# Design review: a minibinder for [ribosomal protein bS18]-alanine N-acetyltransferase

The target is [ribosomal protein bS18]-alanine N-acetyltransferase from Nocardioides.

Target sequence: MSLRAYEASDLPALVALERDAFADDAWSADALAELVATEGRRLVVEERDGAVVGYVLTGLAGDFVDLLRIAVTPTARRGGVASRVLDAAVQAAAGDGADRMLLEVSEANTGAHAFYLRHGFAEIDRHAGYYRDGSTALVMMRELPTPERMDP

Starting binder sequence: MSVEEMYRELRRDLVEWREEARREGDREGVVVFSLLLDYLDQVFRVYRKTGLADVHGFRIRVIRRMALLYLREAARR

The predicted pose of the binder on its target:
Amino acid sequence: MSLRAYEASDLPALVALERDAFADDAWSADALAELVATEGRRLVVEERDGAVVGYVLTGLAGDFVDLLRIAVTPTARRGGVASRVLDAAVQAAAGDGADRMLLEVSEANTGAHAFYLRHGFAEIDRHAGYYRDGSTALVMMRELPTPERMDP
Amino acid sequence: MSVEEMYRELRRDLVEWREEARREGDREGVVVFSLLLDYLDQVFRVYRKTGLADVHGFRIRVIRRMALLYLREAARR
């Protein structure tokens, strides 16, 4: 198992993983390619036996970073892949100078909500009726381990 | 509200907040709102190329929240 940066040759594997993980909500090859080409984006994959089993996509925005998606192949979901890619994203964001990470999750997705709570995220806002199914969007945030500088 | 409407509304507000910061001598606010404007324009450009309304709607909402948090902290000073 290894965590590594996205490479362009990964795109077909990511498209396949998207379809397996998200079905009708999967991102297209063109959308993925455009997202990873955008400045400030970082995509980390976990590879197992030569196959991509999960990834995390983030976007740096000055002092904070957005967590845009974590995806794990269904057959690898009980193996800690989501936790490892998230930890890598947290470490990379802190190394990029960000002091907080933000995400949005449907309140109906209680498993993901609980996962983010365990990883130090807390709800800071919500938007009722945001999703097409009428469910509430929860905005969650965690602080990152970035030391503050002393100013003279 | 569509991503297009969110973009136009937030952009208008950020420009006005930057101008207000400039008038009040709030140099930090001018920098903050300028960075948020640049980021907002990038977000909208990628939205137009990808069509991912949920992703980019979320980012626009986050940008607005960060601007409002700055305004709250600035008002306390």

All structures and effects on binding are computed, and none has been tested experimentally.

## Binder helices 2 and 3

The first variant combines L35->H and V55->D. Binder L35, in helix 2, has no consistent partner, while V55, in helix 3, rests against target W27. Built from the starting design, this variant is predicted to be much the stronger binder and becomes the running best. H35 meets target G62. D55 stays against W27, hydrogen-bonds to it and forms a salt bridge with target R69. These polar pairings plausibly help, though neither substitution is tested alone.

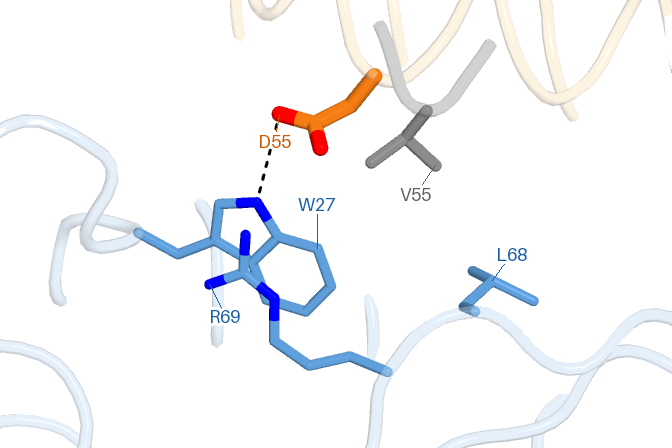
V55->D, with the old side chain in gray, the new one in orange and target W27, L68 and R69 in blue. Each close-up shows one of several predicted models, with close polar atoms joined by dashes; some don't hold up in repeat predictions, and the text doesn't count them.

Next come Q42->F and D55->T. Binder Q42, in helix 2, touches target T38 and hydrogen-bonds to R41 and the E39 backbone; binder D55 engages target W27 and R69. Benchmarked against the running best, the variant ranks far lower for predicted binding and is dropped. It has no reliable modeled placement, but phenylalanine cannot supply glutamine's hydrogen bonds, nor threonine a salt bridge, and either loss could matter.

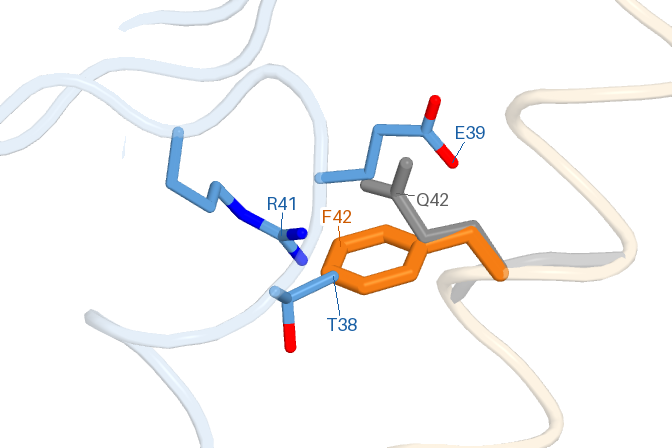
Q42->F, overlaid on the earlier design's pose, beside target T38, E39 and R41.

V43->R and L69->M alter binder V43, which grazes target R41 from helix 2, and binder L69, which lies against target I124 and M141 from helix 3. Predicted affinity turns out far lower. The bound arrangement is uncertain, so repulsion between the new arginine and target R41 is only a possibility.

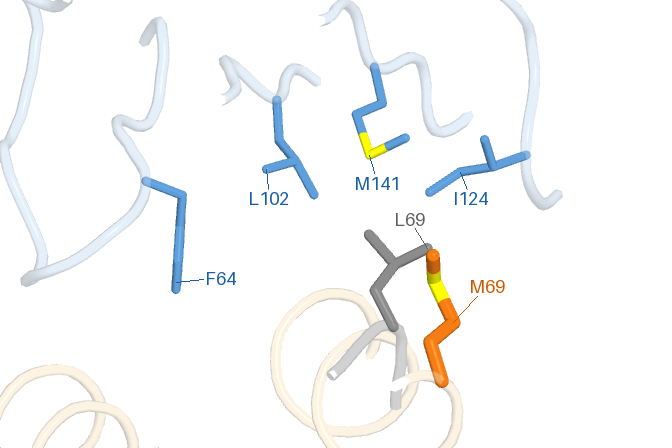
L69->M near target F64, L102, I124 and M141.

H35->R changes the binder's contact with target G62, and M66->I replaces a helix 3 methionine nestled against target F64, D66 and L102. The modeled effect is a much looser hold. No dependable complex emerges. Branched isoleucine may fit poorly where flexible methionine sits, although the arginine could also be responsible.

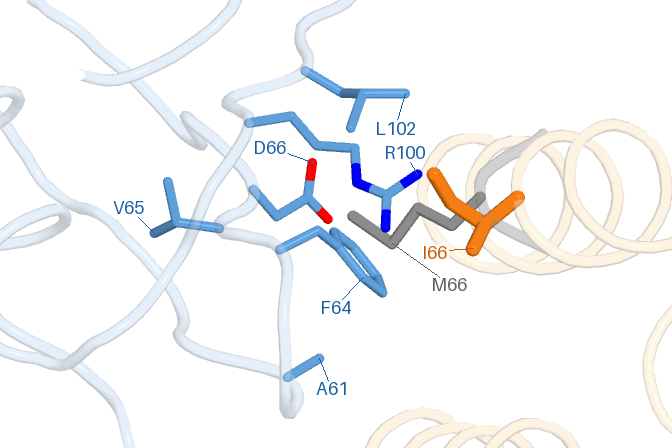
M66->I among target F64, D66, R100 and L102.

D38->R and F58->A replace binder D38, a helix 2 residue without a regular partner, and binder F58, which presses on target E104, Y130 and Y131 from helix 3. The prediction is greatly enhanced binding, and both substitutions join the running best. R38 also lacks a regular partner, and A58 retains only E104, so the contacts do not explain the gain. Relief of crowding or a more favorable overall charge might contribute.

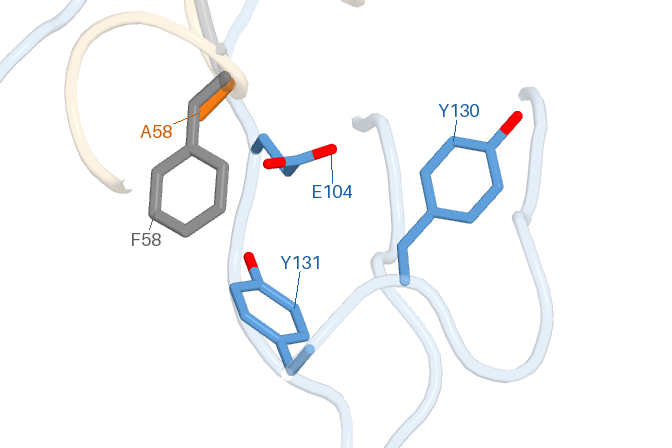
F58->A beside target E104, Y130 and Y131.

## Around target D66, E104 and E34

Q42->L is paired with R59->N. Binder Q42 now simply leans on target T38, while R59, in helix 3, touches target L68 and forms a salt bridge with D66. Made from the running best, this variant is expected to be a far weaker binder. Its position on the target is unresolved; losing either the glutamine's polarity or the arginine's reach and charge could be the cause.

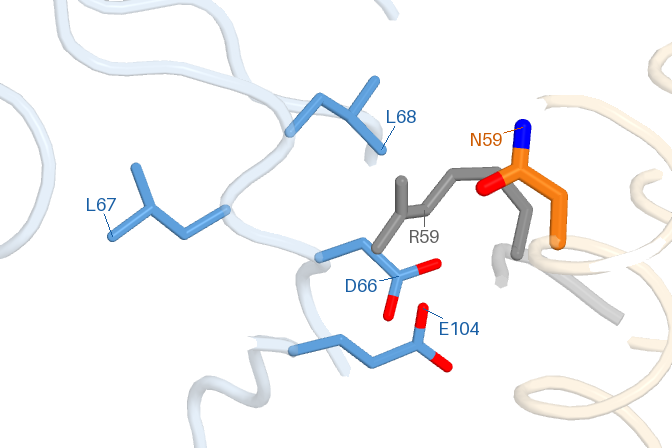
R59->N near target D66, L68 and E104.

Y39->R accompanies M66->I. Binder Y39, in helix 2, covers target G59 and A61 and hydrogen-bonds to D66; binder M66 meets target F64, D66 and L102. Against the running best, the variant ranks far lower for computed binding. It yields no trustworthy pose. Arginine might complement target D66 in charge yet lack the ring that seems to suit these small residues, and the isoleucine remains suspect too.

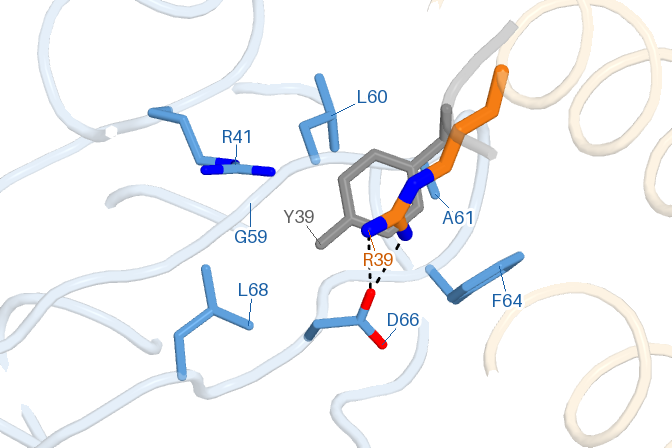
Y39->R beside target R41, G59, A61 and D66.

R61->K and E73->L both fall in helix 3. Binder R61 forms a salt bridge with target E104 and lies along H127 and Y130, while binder E73 pairs with target R100. Modeled affinity comes out much lower. Of the arginine's partners, K61 keeps only Y130, and L73 merely brushes R100. Losing both salt bridges is the likely cost, and positive charge alone does not appear to reproduce arginine's contacts.

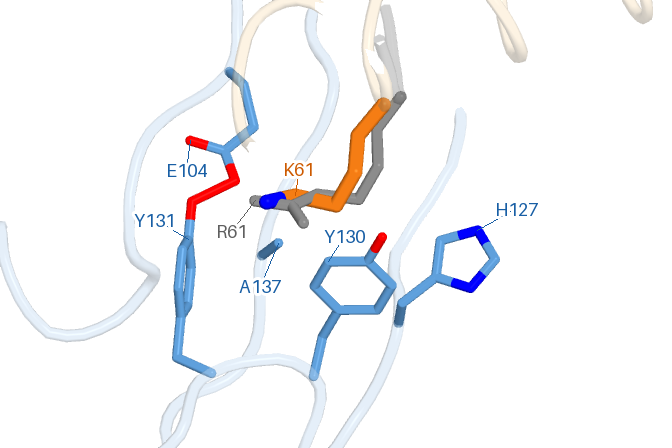
R61->K with target E104, H127 and Y130.

Q42->L and K49->R alter two binder helix 2 residues: Q42, against target T38, and K49, salt-bridged to target E34. The predicted hold on the target becomes far looser. The model cannot place this variant reliably. Q42->L has now appeared in two poor variants, which casts suspicion on it without clearing the more conservative K49->R.

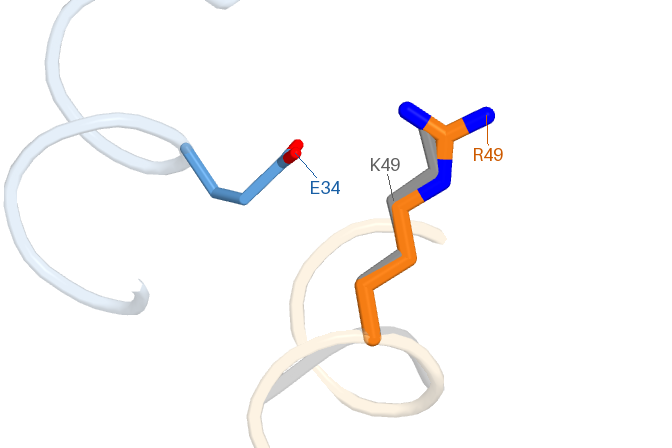
K49->R, superimposed on the earlier design's pose, next to target E34.

A58->K and M66->L change binder A58, beside target E104, and binder M66, against target F64, D66 and L102. The computed verdict is sharply reduced binding. K58 touches E104 and Y131 without forming a salt bridge. L66 keeps F64 and reaches target R100 but loses D66 and L102. Renewed bulk at 58 or a poorer fit at 66 could account for the drop.

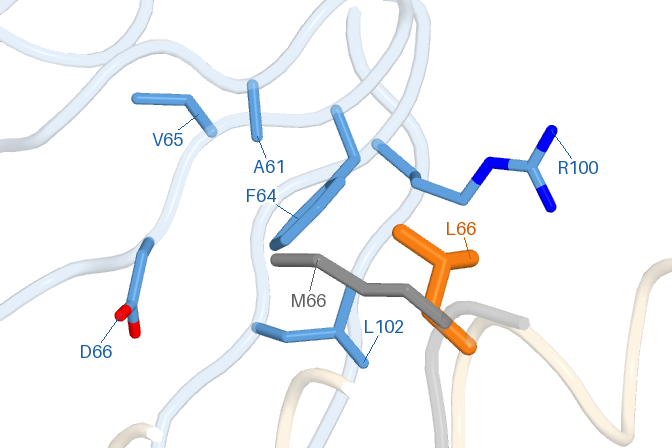
M66->L among target F64, D66, R100 and L102.

V46->I comes with R59->S. Binder V46, in helix 2, sits on target L35 and T38, and binder R59 engages target D66 and L68. The resulting binder is predicted to be about as strong as the running best, which stays in place. I46 adds target E34, and S59 hydrogen-bonds to D66. Binder R45 also gains a salt bridge to E34, and binder Y39 and Q42 pick up target R41. These additions may offset the lost bridge to D66.

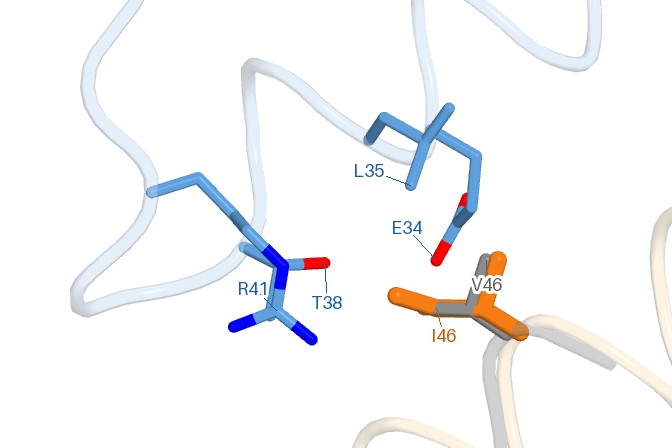
V46->I beside target E34, L35, T38 and R41.

## The target's strands and their margins

L36->P and R65->I replace binder L36, which skims target A61 and F64 from helix 2, and binder R65, which spans target L102, I124, D125 and V139 from helix 3. Compared with the running best, the variant ranks far lower for predicted binding. P36 makes no lasting contact, and I65 loses L102 along with arginine's hydrogen bond to the I124 backbone. Proline may also distort the helix.

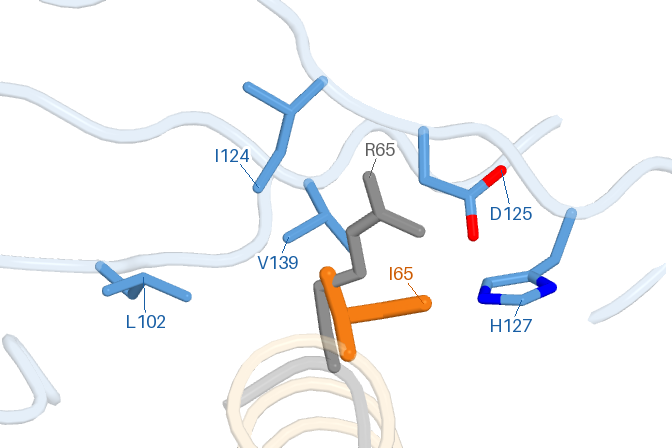
R65->I near target L102, I124, D125 and V139.

T50->I is combined with R59->Y. Binder T50, in helix 2, touches target A31 and E34, while binder R59 contacts target D66 and L68. Computed affinity ends up far lower. I50 keeps both neighbors, whereas Y59 retains only L68. Since the tolerated serine still bonds to D66, losing that polar link is a plausible cause.

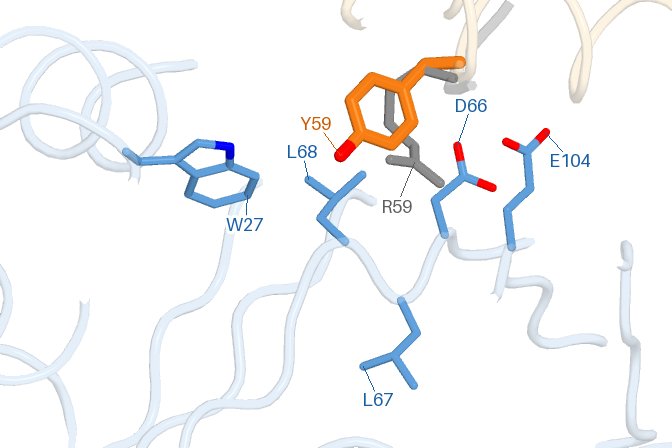
R59->Y with target W27, D66, L68 and E104.

Y39->W enlarges the binder ring over target G59, A61 and D66, and E73->D shortens the acid paired with target R100. The expected effect is a much looser grip. No convincing pose is found. Tryptophan may be too large and lacks tyrosine's hydroxyl, while aspartate may fall short of R100.

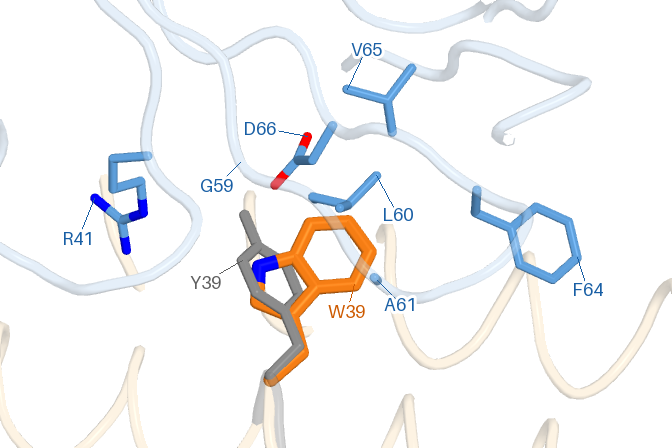
Y39->W, placed on the earlier design's pose, near target G59, A61 and D66.

H35->Y and R61->E change binder H35, against target G62, and binder R61, against target E104, H127 and Y130. The prediction is greatly reduced binding. The geometry is unreliable, but glutamate would probably repel E104; the tyrosine's part is unknown.

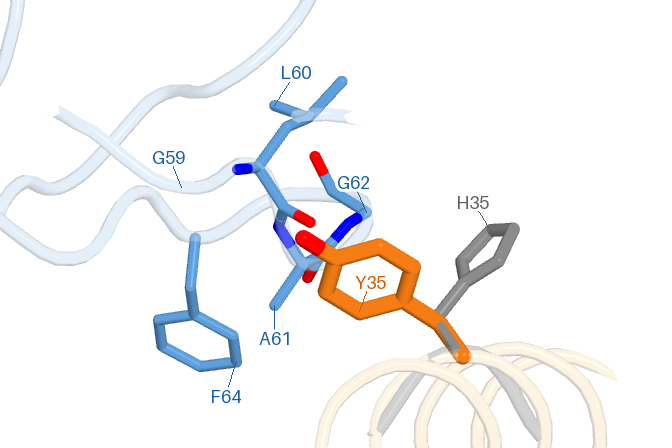
H35->Y, overlaid on the earlier design's pose, beside target A61, G62 and F64.

Y39->D and A58->K replace binder Y39, on target G59, A61 and D66, and binder A58, on target E104. Derived from the running best, this variant is modeled as much the weaker binder. Its binding mode is undetermined. Removing the ring and putting an acid near D66 is likely unfavorable, and the lysine may add to the penalty.

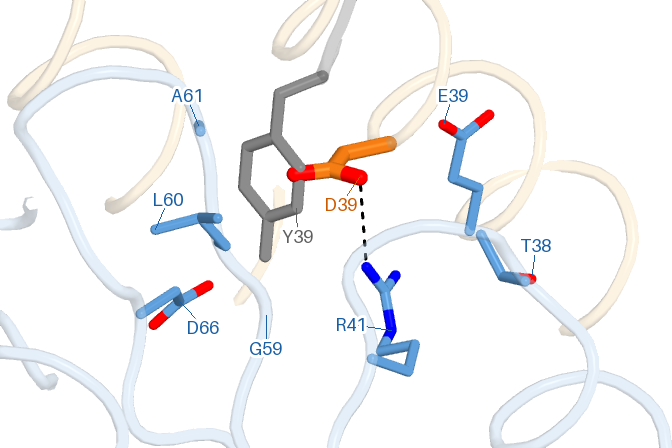
Y39->D near target R41, G59, A61 and D66.

## The whole interface

The best design overall carries L35->H, D38->R, V55->D and F58->A. It has a confidently modeled interface and is predicted to bind far better than the start.

Final binder sequence: MSVEEMYRELRRDLVEWREEARREGDREGVVVFSHLLRYLDQVFRVYRKTGLADDHGARIRVIRRMALLYLREAARR

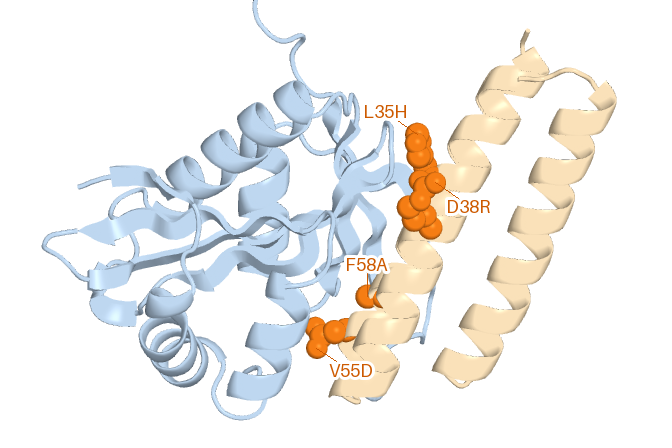
The final complex, with the target in pale blue, the binder in pale orange and side chains that differ from the start as orange spheres.

On binder helix 2, the predictions favor histidine at 35 beside target G62, tyrosine at 39 to cover target G59 and A61 and bond to D66, glutamine at 42 against target T38, and lysine at 49 opposite target E34. Valine or isoleucine appears acceptable at 46.

On helix 3, they favor aspartate at 55 for target W27 and R69, a small residue at 58, and a side chain at 59 that bonds to target D66. Arginines at 61 and 65 reach target E104 and the I124 backbone, methionine at 66 fits against target F64 and L102, and glutamate at 73 pairs with target R100.

The predictions argue against hydrophobic residues at binder position 42, branched ones at 66, acids at 39 or 61, and proline within helix 2. Every substitution is assessed alongside another, so each of these single-position preferences remains an inference.